# A minibinder against ribosomal protein uS11

The target is small ribosomal subunit protein uS11: MSKKAKVRKNVVRGIVHVRATSNNTIVTITDMNGETVCWDSAGTMGFKGARKSTPFAATRAGESSGQKARKIGMSEVEVRIRGSGSGRESAVNGLVSTGLRVTAIEDHTPVPHNGCRPAKRRRV

The starting design is an 86-residue minibinder: PPPEDGLEVEVDEDGIVRVGVKIPAGMTDEEFERLVRRATRLLLRELRRQGVEVTEEEVERRLRRFLREKRRFRQEIEEESERLRQ

In silico complex, binder last:
């Protein structure tokens, strides 16, 4: 009948943390409180060495982690991107392909100040 | 924590300034200009605190280019999502 057992609530919304470095791309999906729900990386997809930093490997990590999130009922995510690796955007494209709806993208990139260094300034 | 009003400027333990921007799909030009102005002030303050000699115009020009690229990517993701639903 309509017996509602004490089951864990579905995690409908979450946060996707994309960390793209020169060596790897890691996609971690958390609930809105920051508790990890699932994750994957270029390494867990079986890529090794230089191939871990490719856009293709990042796409696979995004797809895999996104599918895991879909299985627990997640439908909407905010994406937070860190790092300057080549997999930044590819991982997000992989997530979108799983059907997750991206509600916002936060980009936390180091601000380049073009090598301006206070210690070696010439007066001009 | 997510940036309030779509913008956060933070400094990590190594002194690296990071700009966190939250850009919704369909951001209006007026909203974008407000974001650029606010981000410019915050970033300029932090860069000068670290001894970087820059002008407001230089910071704004570079930040506007940076934010425009992020706005473009956000829109591309929205368009891709719509295409896949069809």
């Amino acid at each position: 009948m309509s017996k509602k057992a004490k089951v864990r609530k579905n995690v409908v919304r979450g946060i996707v943390h994309v960390r793209a470095t020169s060596n790897n791309t890691i996609v971690t999906i958390t609930d809105m409180n920051g508790e990890t729900v699932c994750w994957d990386s270029a390494g867990t997809m079986g890529f090794k060495g230089a191939r871990k930093s490719t856009p293709f490997a990042a796409t696979r990590a995004g797809e895999s982690s996104g599918q895991k999130a879909r299985k627990i009922g997640m439908s909407e995510v905010e994406v937070r991107i860190r790092g300057s690796g080549s997999g930044r955007e590819s991982a997000v494209n992989g997530l979108v392909s799983t059907g997750l709806r991206v509600t916002a993208i936060e980009d936390h990139t180091p601000v380049p100040h073009n090598g301006c260094r206070p210690a070696k300034r010439r007066r001009v | 924590p997510p940036p309030e009003d779509g913008l956060e400027v933070e400094v990590d333990e190594d002194g690296i300034v990071r700009v966190g921007v939250k850009i919704p799909a369909g951001m209006t030009d007026e909203e974008f200009e407000r974001l650029v102005r606010r981000a410019t002030r915050l970033l300029l303050r932090e860069l000068r605190r670290q001894g970087v000699e820059v002008t407001e115009e230089e910071v704004e020009r570079r930040l506007r280019r940076f934010l425009r690229e992020k706005r473009r990517f956000r829109q591309e993701i929205e368009e891709e999502s719509e295409r896949l639903r069809q």

The site on the target is an exposed strand, A104 to P110, with its flanking loops and a neighboring helix carrying V92 and V96. The binder pairs its second strand with the target's and lays its second helix over the adjacent hydrophobic patch. All structures and effects on binding here are computed, not measured, and may be mistaken. Each candidate is made from, and compared with, the best design so far, called the template.

## The hydrophobic patch and the paired strand

The first candidate changes P to A at position 3 and I to Y at position 77. Binder P3 has no steady contact, while I77 sits against target V92, N93, V96, V102 and I105. The candidate ranks far worse and has no reliable pose. Tyrosine may be too bulky for this patch, though the proline change could contribute.

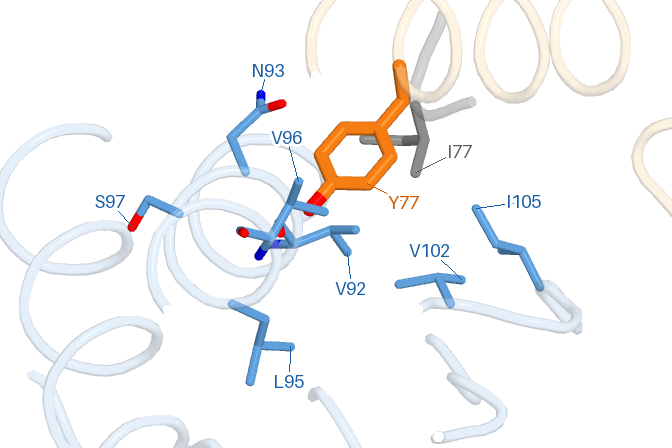
I to Y at position 77, overlaid on the earlier pose near target V92, V96, V102 and I105, with the old side chain gray, the new one orange and the target blue. Here and below, any dashes link polar atoms that lie close in one sampled model; the text follows the consensus of the predictions, so the two can differ.

Next come V to R at position 21 and R to K at position 74. Binder V21 makes a backbone hydrogen bond with target D107, and R74 bonds to the backbone of target V102 and T103 while touching I105. Predicted affinity is far lower. No binding mode is placed with confidence, and the two effects cannot be separated.

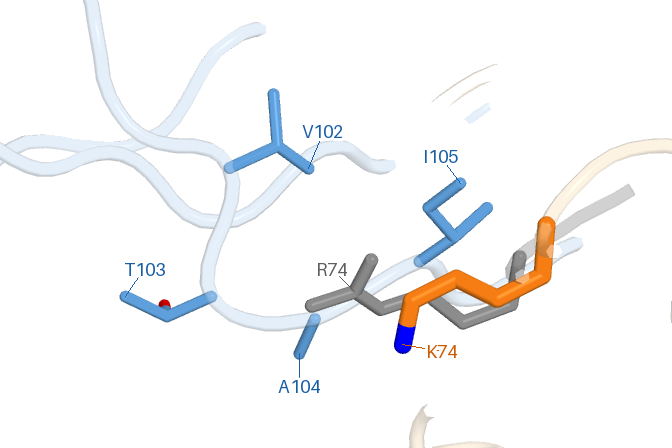
R to K at position 74, beside target V102 to I105.

Another candidate pairs V to T at position 19, which rests on target V111, with I to Y at position 77 in the hydrophobic patch. It is inferior by the score, and its pose is uncertain. Two losses now share the tyrosine, which casts suspicion on it without isolating it.

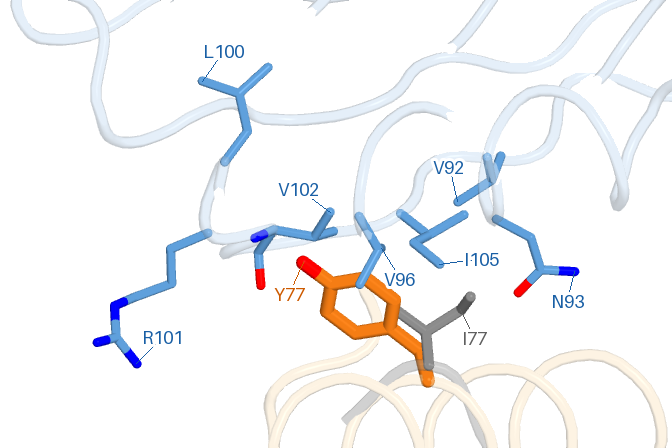
I to Y at position 77, overlaid on the earlier pose among target V92, N93, V96 and V102.

On the binder's strands, E goes to Y at position 8 and K to F at position 22. Binder E8 only grazes target H108, but K22 forms a salt bridge with target E78 and lies across A104 and E106. This ranks worse, with no dependable pose. Removing a positive charge beside two glutamates is a plausible cause.

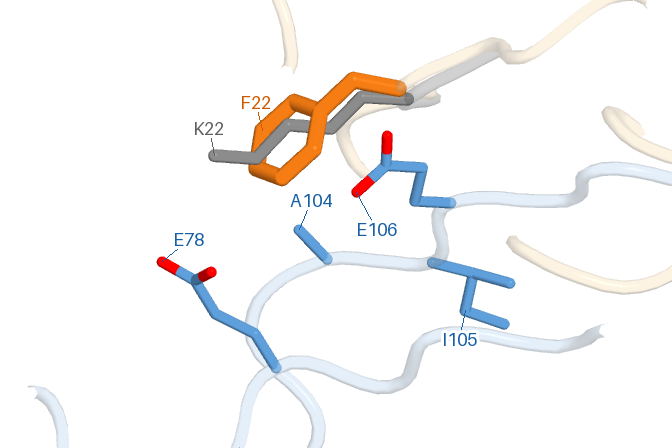
K to F at position 22, near target E78, A104 and E106.

The following changes are L to M at position 43 and E to L at position 78, helical residues that just brush target V111 and V102, respectively. The pair is far inferior by the score and cannot be placed reliably. Such light contacts do not explain the loss.

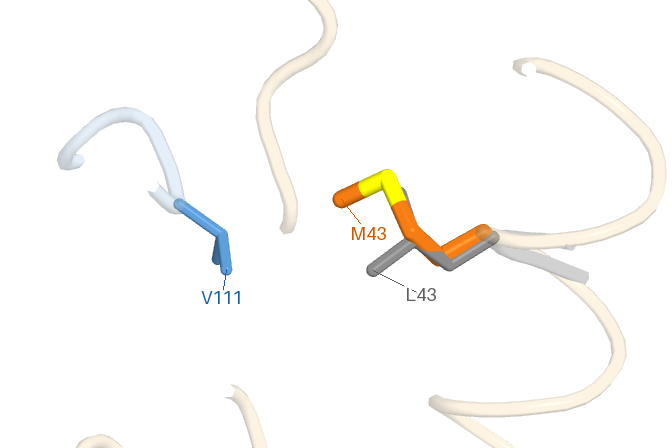
L to M at position 43, next to target V111.

A single change, V to K at position 21, alters the residue whose backbone pairs with target D107. Predicted affinity is lower. A lysine near an aspartate seems reasonable, but on this template there is no trustworthy pose to interpret.

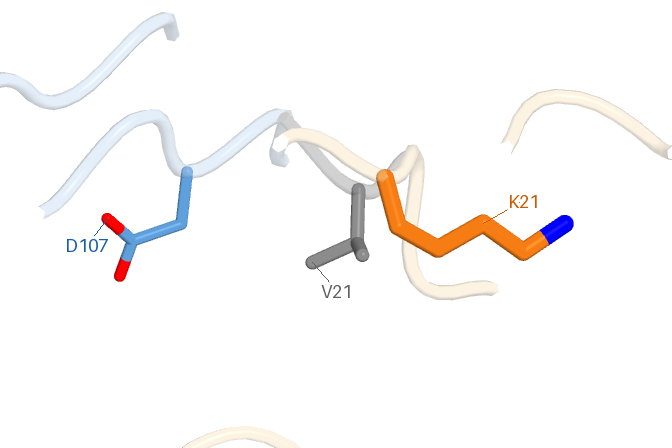
V to K at position 21, opposite target D107.

## Where the helix meets the strand

The next candidate has E to N at position 53, a loop residue with no steady target contact, and R to M at position 74, where arginine bonds to the backbone of target V102 and T103. It ranks better and becomes the template. Binder M74 lies against target V102, A104 and I105, and binder A25 gains a backbone hydrogen bond with target T103. A flexible nonpolar side chain probably suits this surface and lets the strand pairing extend. Binder N53 still has no steady contact, but an indirect contribution is possible.

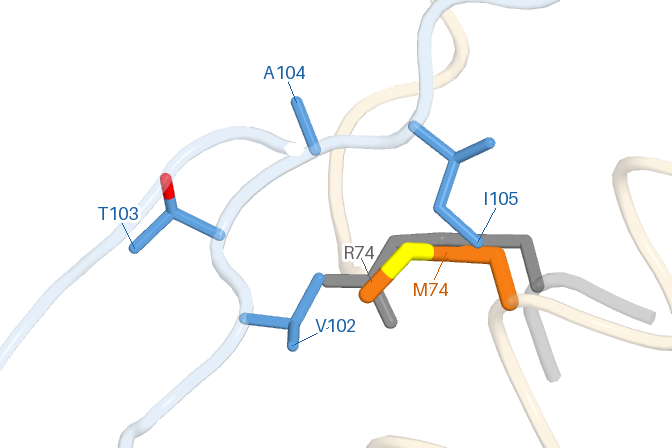
R to M at position 74, against target V102 to I105.

Along the same helix, F becomes N at position 73 and E becomes I at position 80. Binder F73 covers target E89, V92 and I105, and E80 leans on target V96. Predicted affinity is lower. The new residues only skim target E89 and N93, respectively, so lost packing, particularly from the ring, is the likely cost.

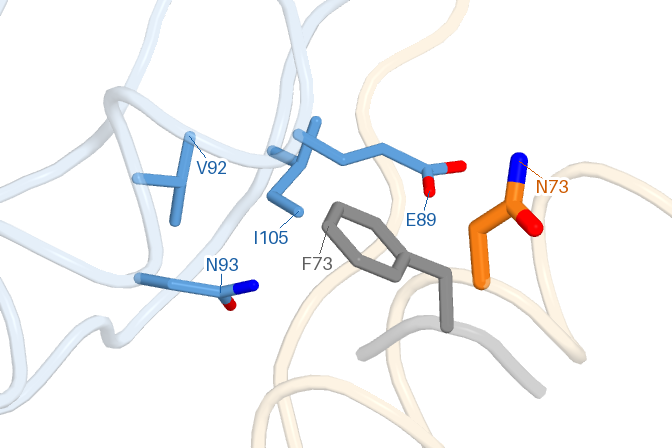
F to N at position 73, near target E89, V92, N93 and I105.

Then come K to R at position 22, the partner of target E78, and A to I at position 25, whose backbone bonds to target T103. The candidate ranks about the same, and the template stays. Arginine reproduces the lysine's contacts, while isoleucine keeps the backbone bond and adds packing on target T103, to no clear net benefit.

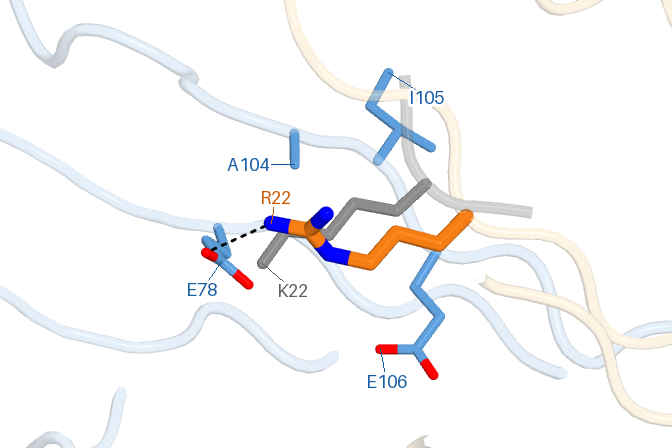
K to R at position 22, facing target E78, A104 and E106.

The next pair is K to E at position 22, again at the salt bridge, and R to Q at position 62, which hydrogen-bonds to the backbone of target P112. It ranks far worse and yields no credible pose. Repulsion from target E78 and E106 is a likely reason, although the change at 62 may matter too.

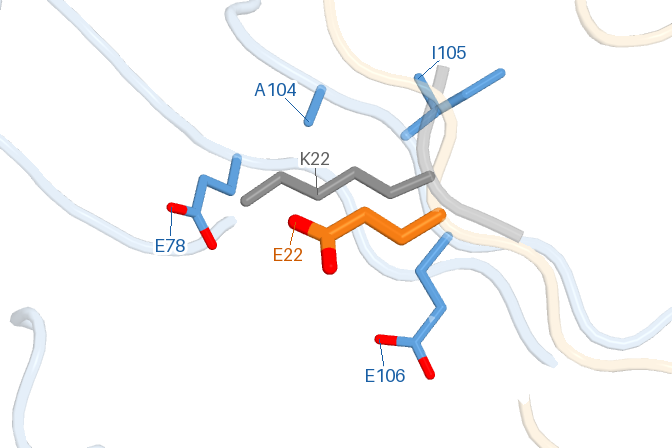
K to E at position 22, near target E78 and E106.

## The strand and its flanking loops

R to Q at position 18 comes with V to L at position 19. Binder R18 touches target T109 and P110, and V19 makes a backbone bond with T109. The result is superior by the score, and both changes carry forward. Binder Q18 stays on target P110, L19 keeps the backbone bond, and binder E8 is no longer close to the like-charged target E106. That relief may help, but neither change can take the credit alone.

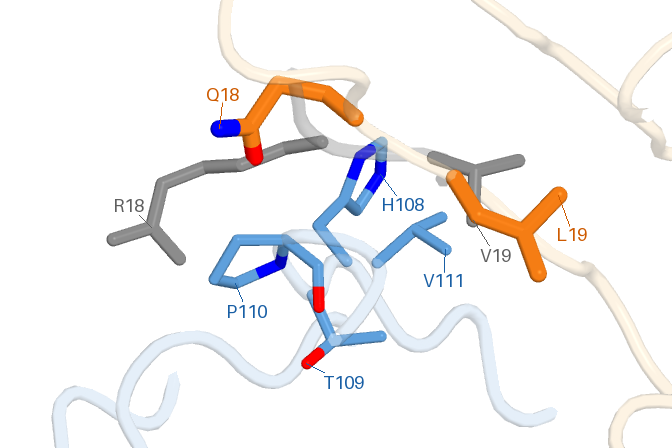
R to Q at position 18 and V to L at position 19, along target H108 to V111.

The next candidate changes L to E at position 19 and A to V at position 25, residues whose backbones bond to target T109 and T103, respectively. Predicted affinity is far lower. The pose shifts: binder V25 holds its contacts, but E19 loses its bond, and binder V17 loses its own to target V111. The pairing frays around the glutamate, suggesting that a charge is unwelcome there.

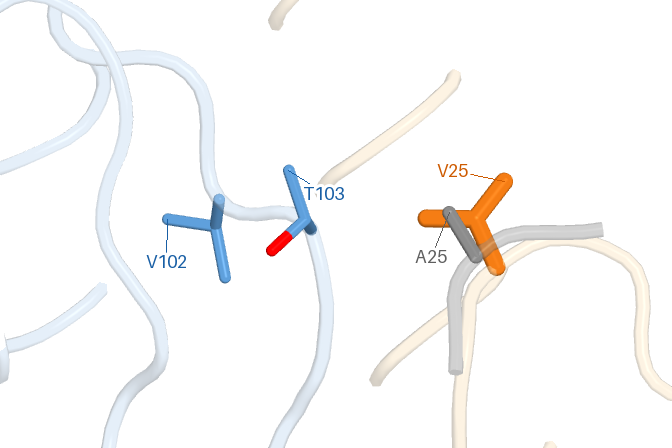
A to V at position 25, beside target V102 and T103.

On the second helix, E goes to L at position 80 and S to L at position 81. Binder E80 rests on target V96, which S81 hardly reaches. This is far inferior by the score. Both leucines contact target V96, with L80 also touching N93 and L81 touching R101. The added contacts do not explain the drop, though crowding is possible.

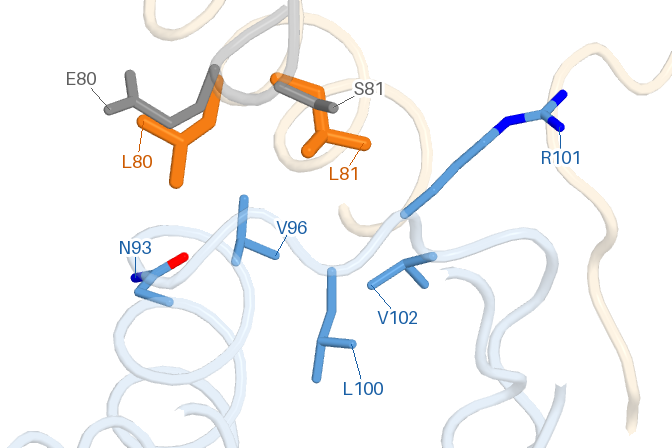
E to L at position 80 and S to L at position 81, near target N93, V96 and R101.

I to W at position 23 alters a strand residue whose backbone pairs with target I105. It ranks far worse. Tryptophan keeps that bond and presses on I105, but binder A25 loses its bond to target T103, and binder M74 leaves target V102 and A104. Despite new contacts elsewhere, the large ring seems to pry this corner apart.

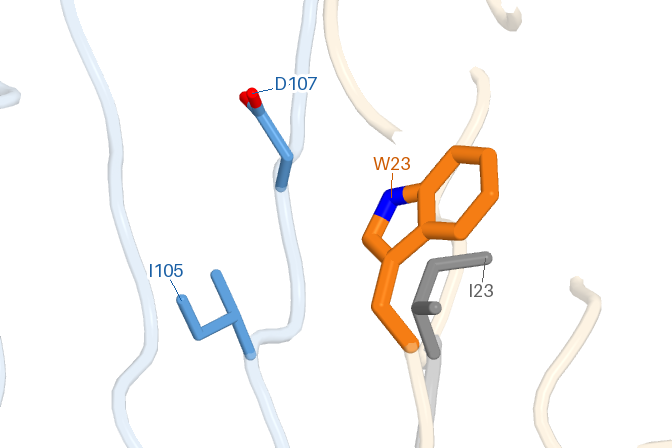
I to W at position 23, beside target I105 and D107.

K to R at position 22 now accompanies A to V at position 25, at the contacts with target E78 and T103, respectively. Predicted affinity is higher, making this the new template. Both positions keep their contacts, and the binder's own E78 gains a salt bridge with target R101, which may account for the gain. Neither change is isolated, but the result points further to the glutamate at 19 as the trouble in the earlier V25 candidate.

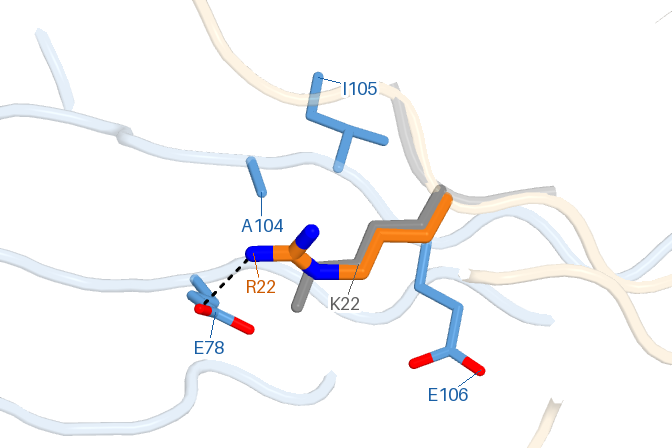
K to R at position 22, with target E78 and A104 to E106.

## The rim and the strand's side chains

S to N at position 81 replaces a side chain in only glancing contact with target V96, L100 and R101. The candidate is inferior by the score. Asparagine meets target R101 and bonds to the backbone of V102, while the distant binder L47 loses contact with target H113. As with leucine here, extra bulk may disturb how the binder sits.

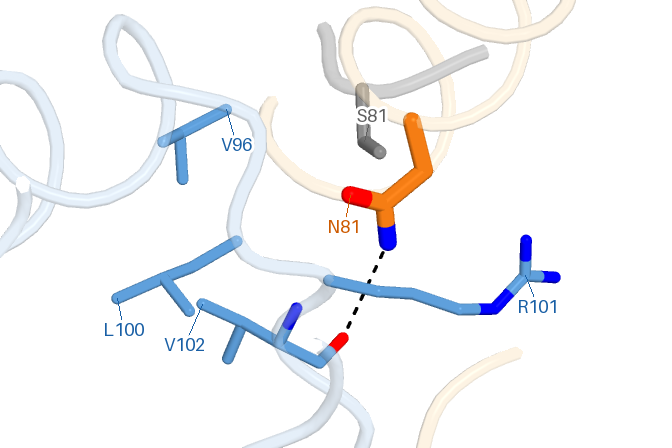
S to N at position 81, near target V96 and L100 to V102.

L to W at position 19 enlarges the residue paired with target T109. Predicted affinity is lower. The backbone bond survives and the ring reaches target V111, but binder F66 comes off target T109. Tryptophan is probably too large for this space.

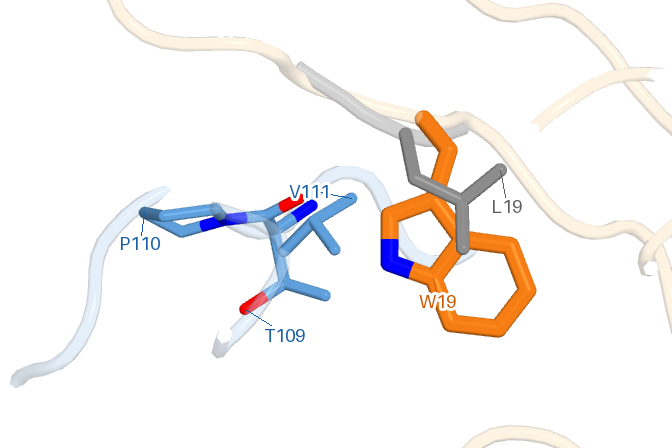
L to W at position 19, beside target T109, P110 and V111.

V to K at position 21, the backbone partner of target D107, is tried on the current template. It ranks better and is kept. Lysine preserves the backbone bond and adds a salt bridge to target D107 and a hydrogen bond to T109, while binder K70 stops packing on D107. The same change lost on the starting design, so its value depends on context; perhaps the intervening changes seat the strand well enough for lysine to reach its partners.

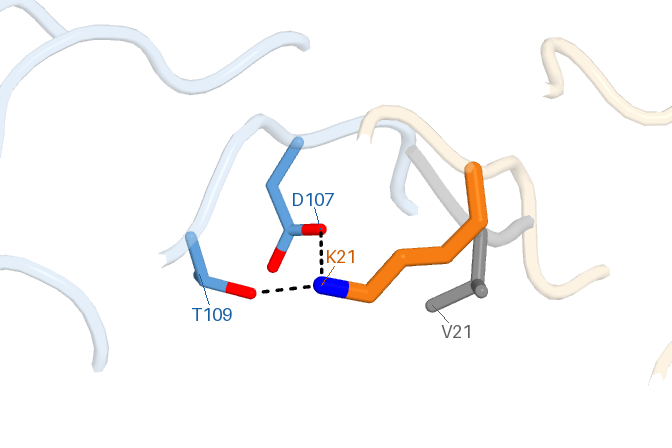
V to K at position 21, with target D107 and T109.

## What the target asks of a binder

That candidate is the best overall, ranking far better than the start, with a confidently predicted interface: PPPEDGLEVEVDEDGIVQLGKRIPVGMTDEEFERLVRRATRLLLRELRRQGVNVTEEEVERRLRRFLREKRRFMQEIEEESERLRQ

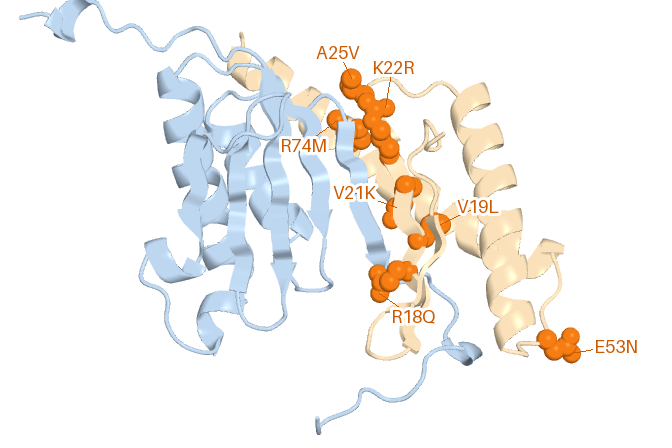
The final complex, with the target pale blue, the binder pale orange and side chains that differ from the start as orange spheres.

The predictions favor continuous backbone pairing, from binder positions 17, 19, 21, 23 and 25 to target V111, T109, D107, I105 and T103. Along that strand they favor moderate aliphatic side chains, with leucine at 19, isoleucine at 23 and valine at 25, and a neutral glutamine at 18. Positive charge belongs at 22, facing target E78. Lysine at 21 suits target D107, but only in the later setting.

On the binder's helix, they favor F73, M74 and I77 as nonpolar cover for target V92, V96, V102 and I105, with a small serine at 81 and a glutamate at 78 to meet target R101.

They disfavor tryptophan at 19 or 23 and asparagine at 81. Less certainly, because these came in pairs, they argue against glutamate at 19 or 22, tyrosine at 77, losing the ring at 73, and nonpolar replacements at 80. A new local contact tends to be a poor trade when it loosens the interface elsewhere.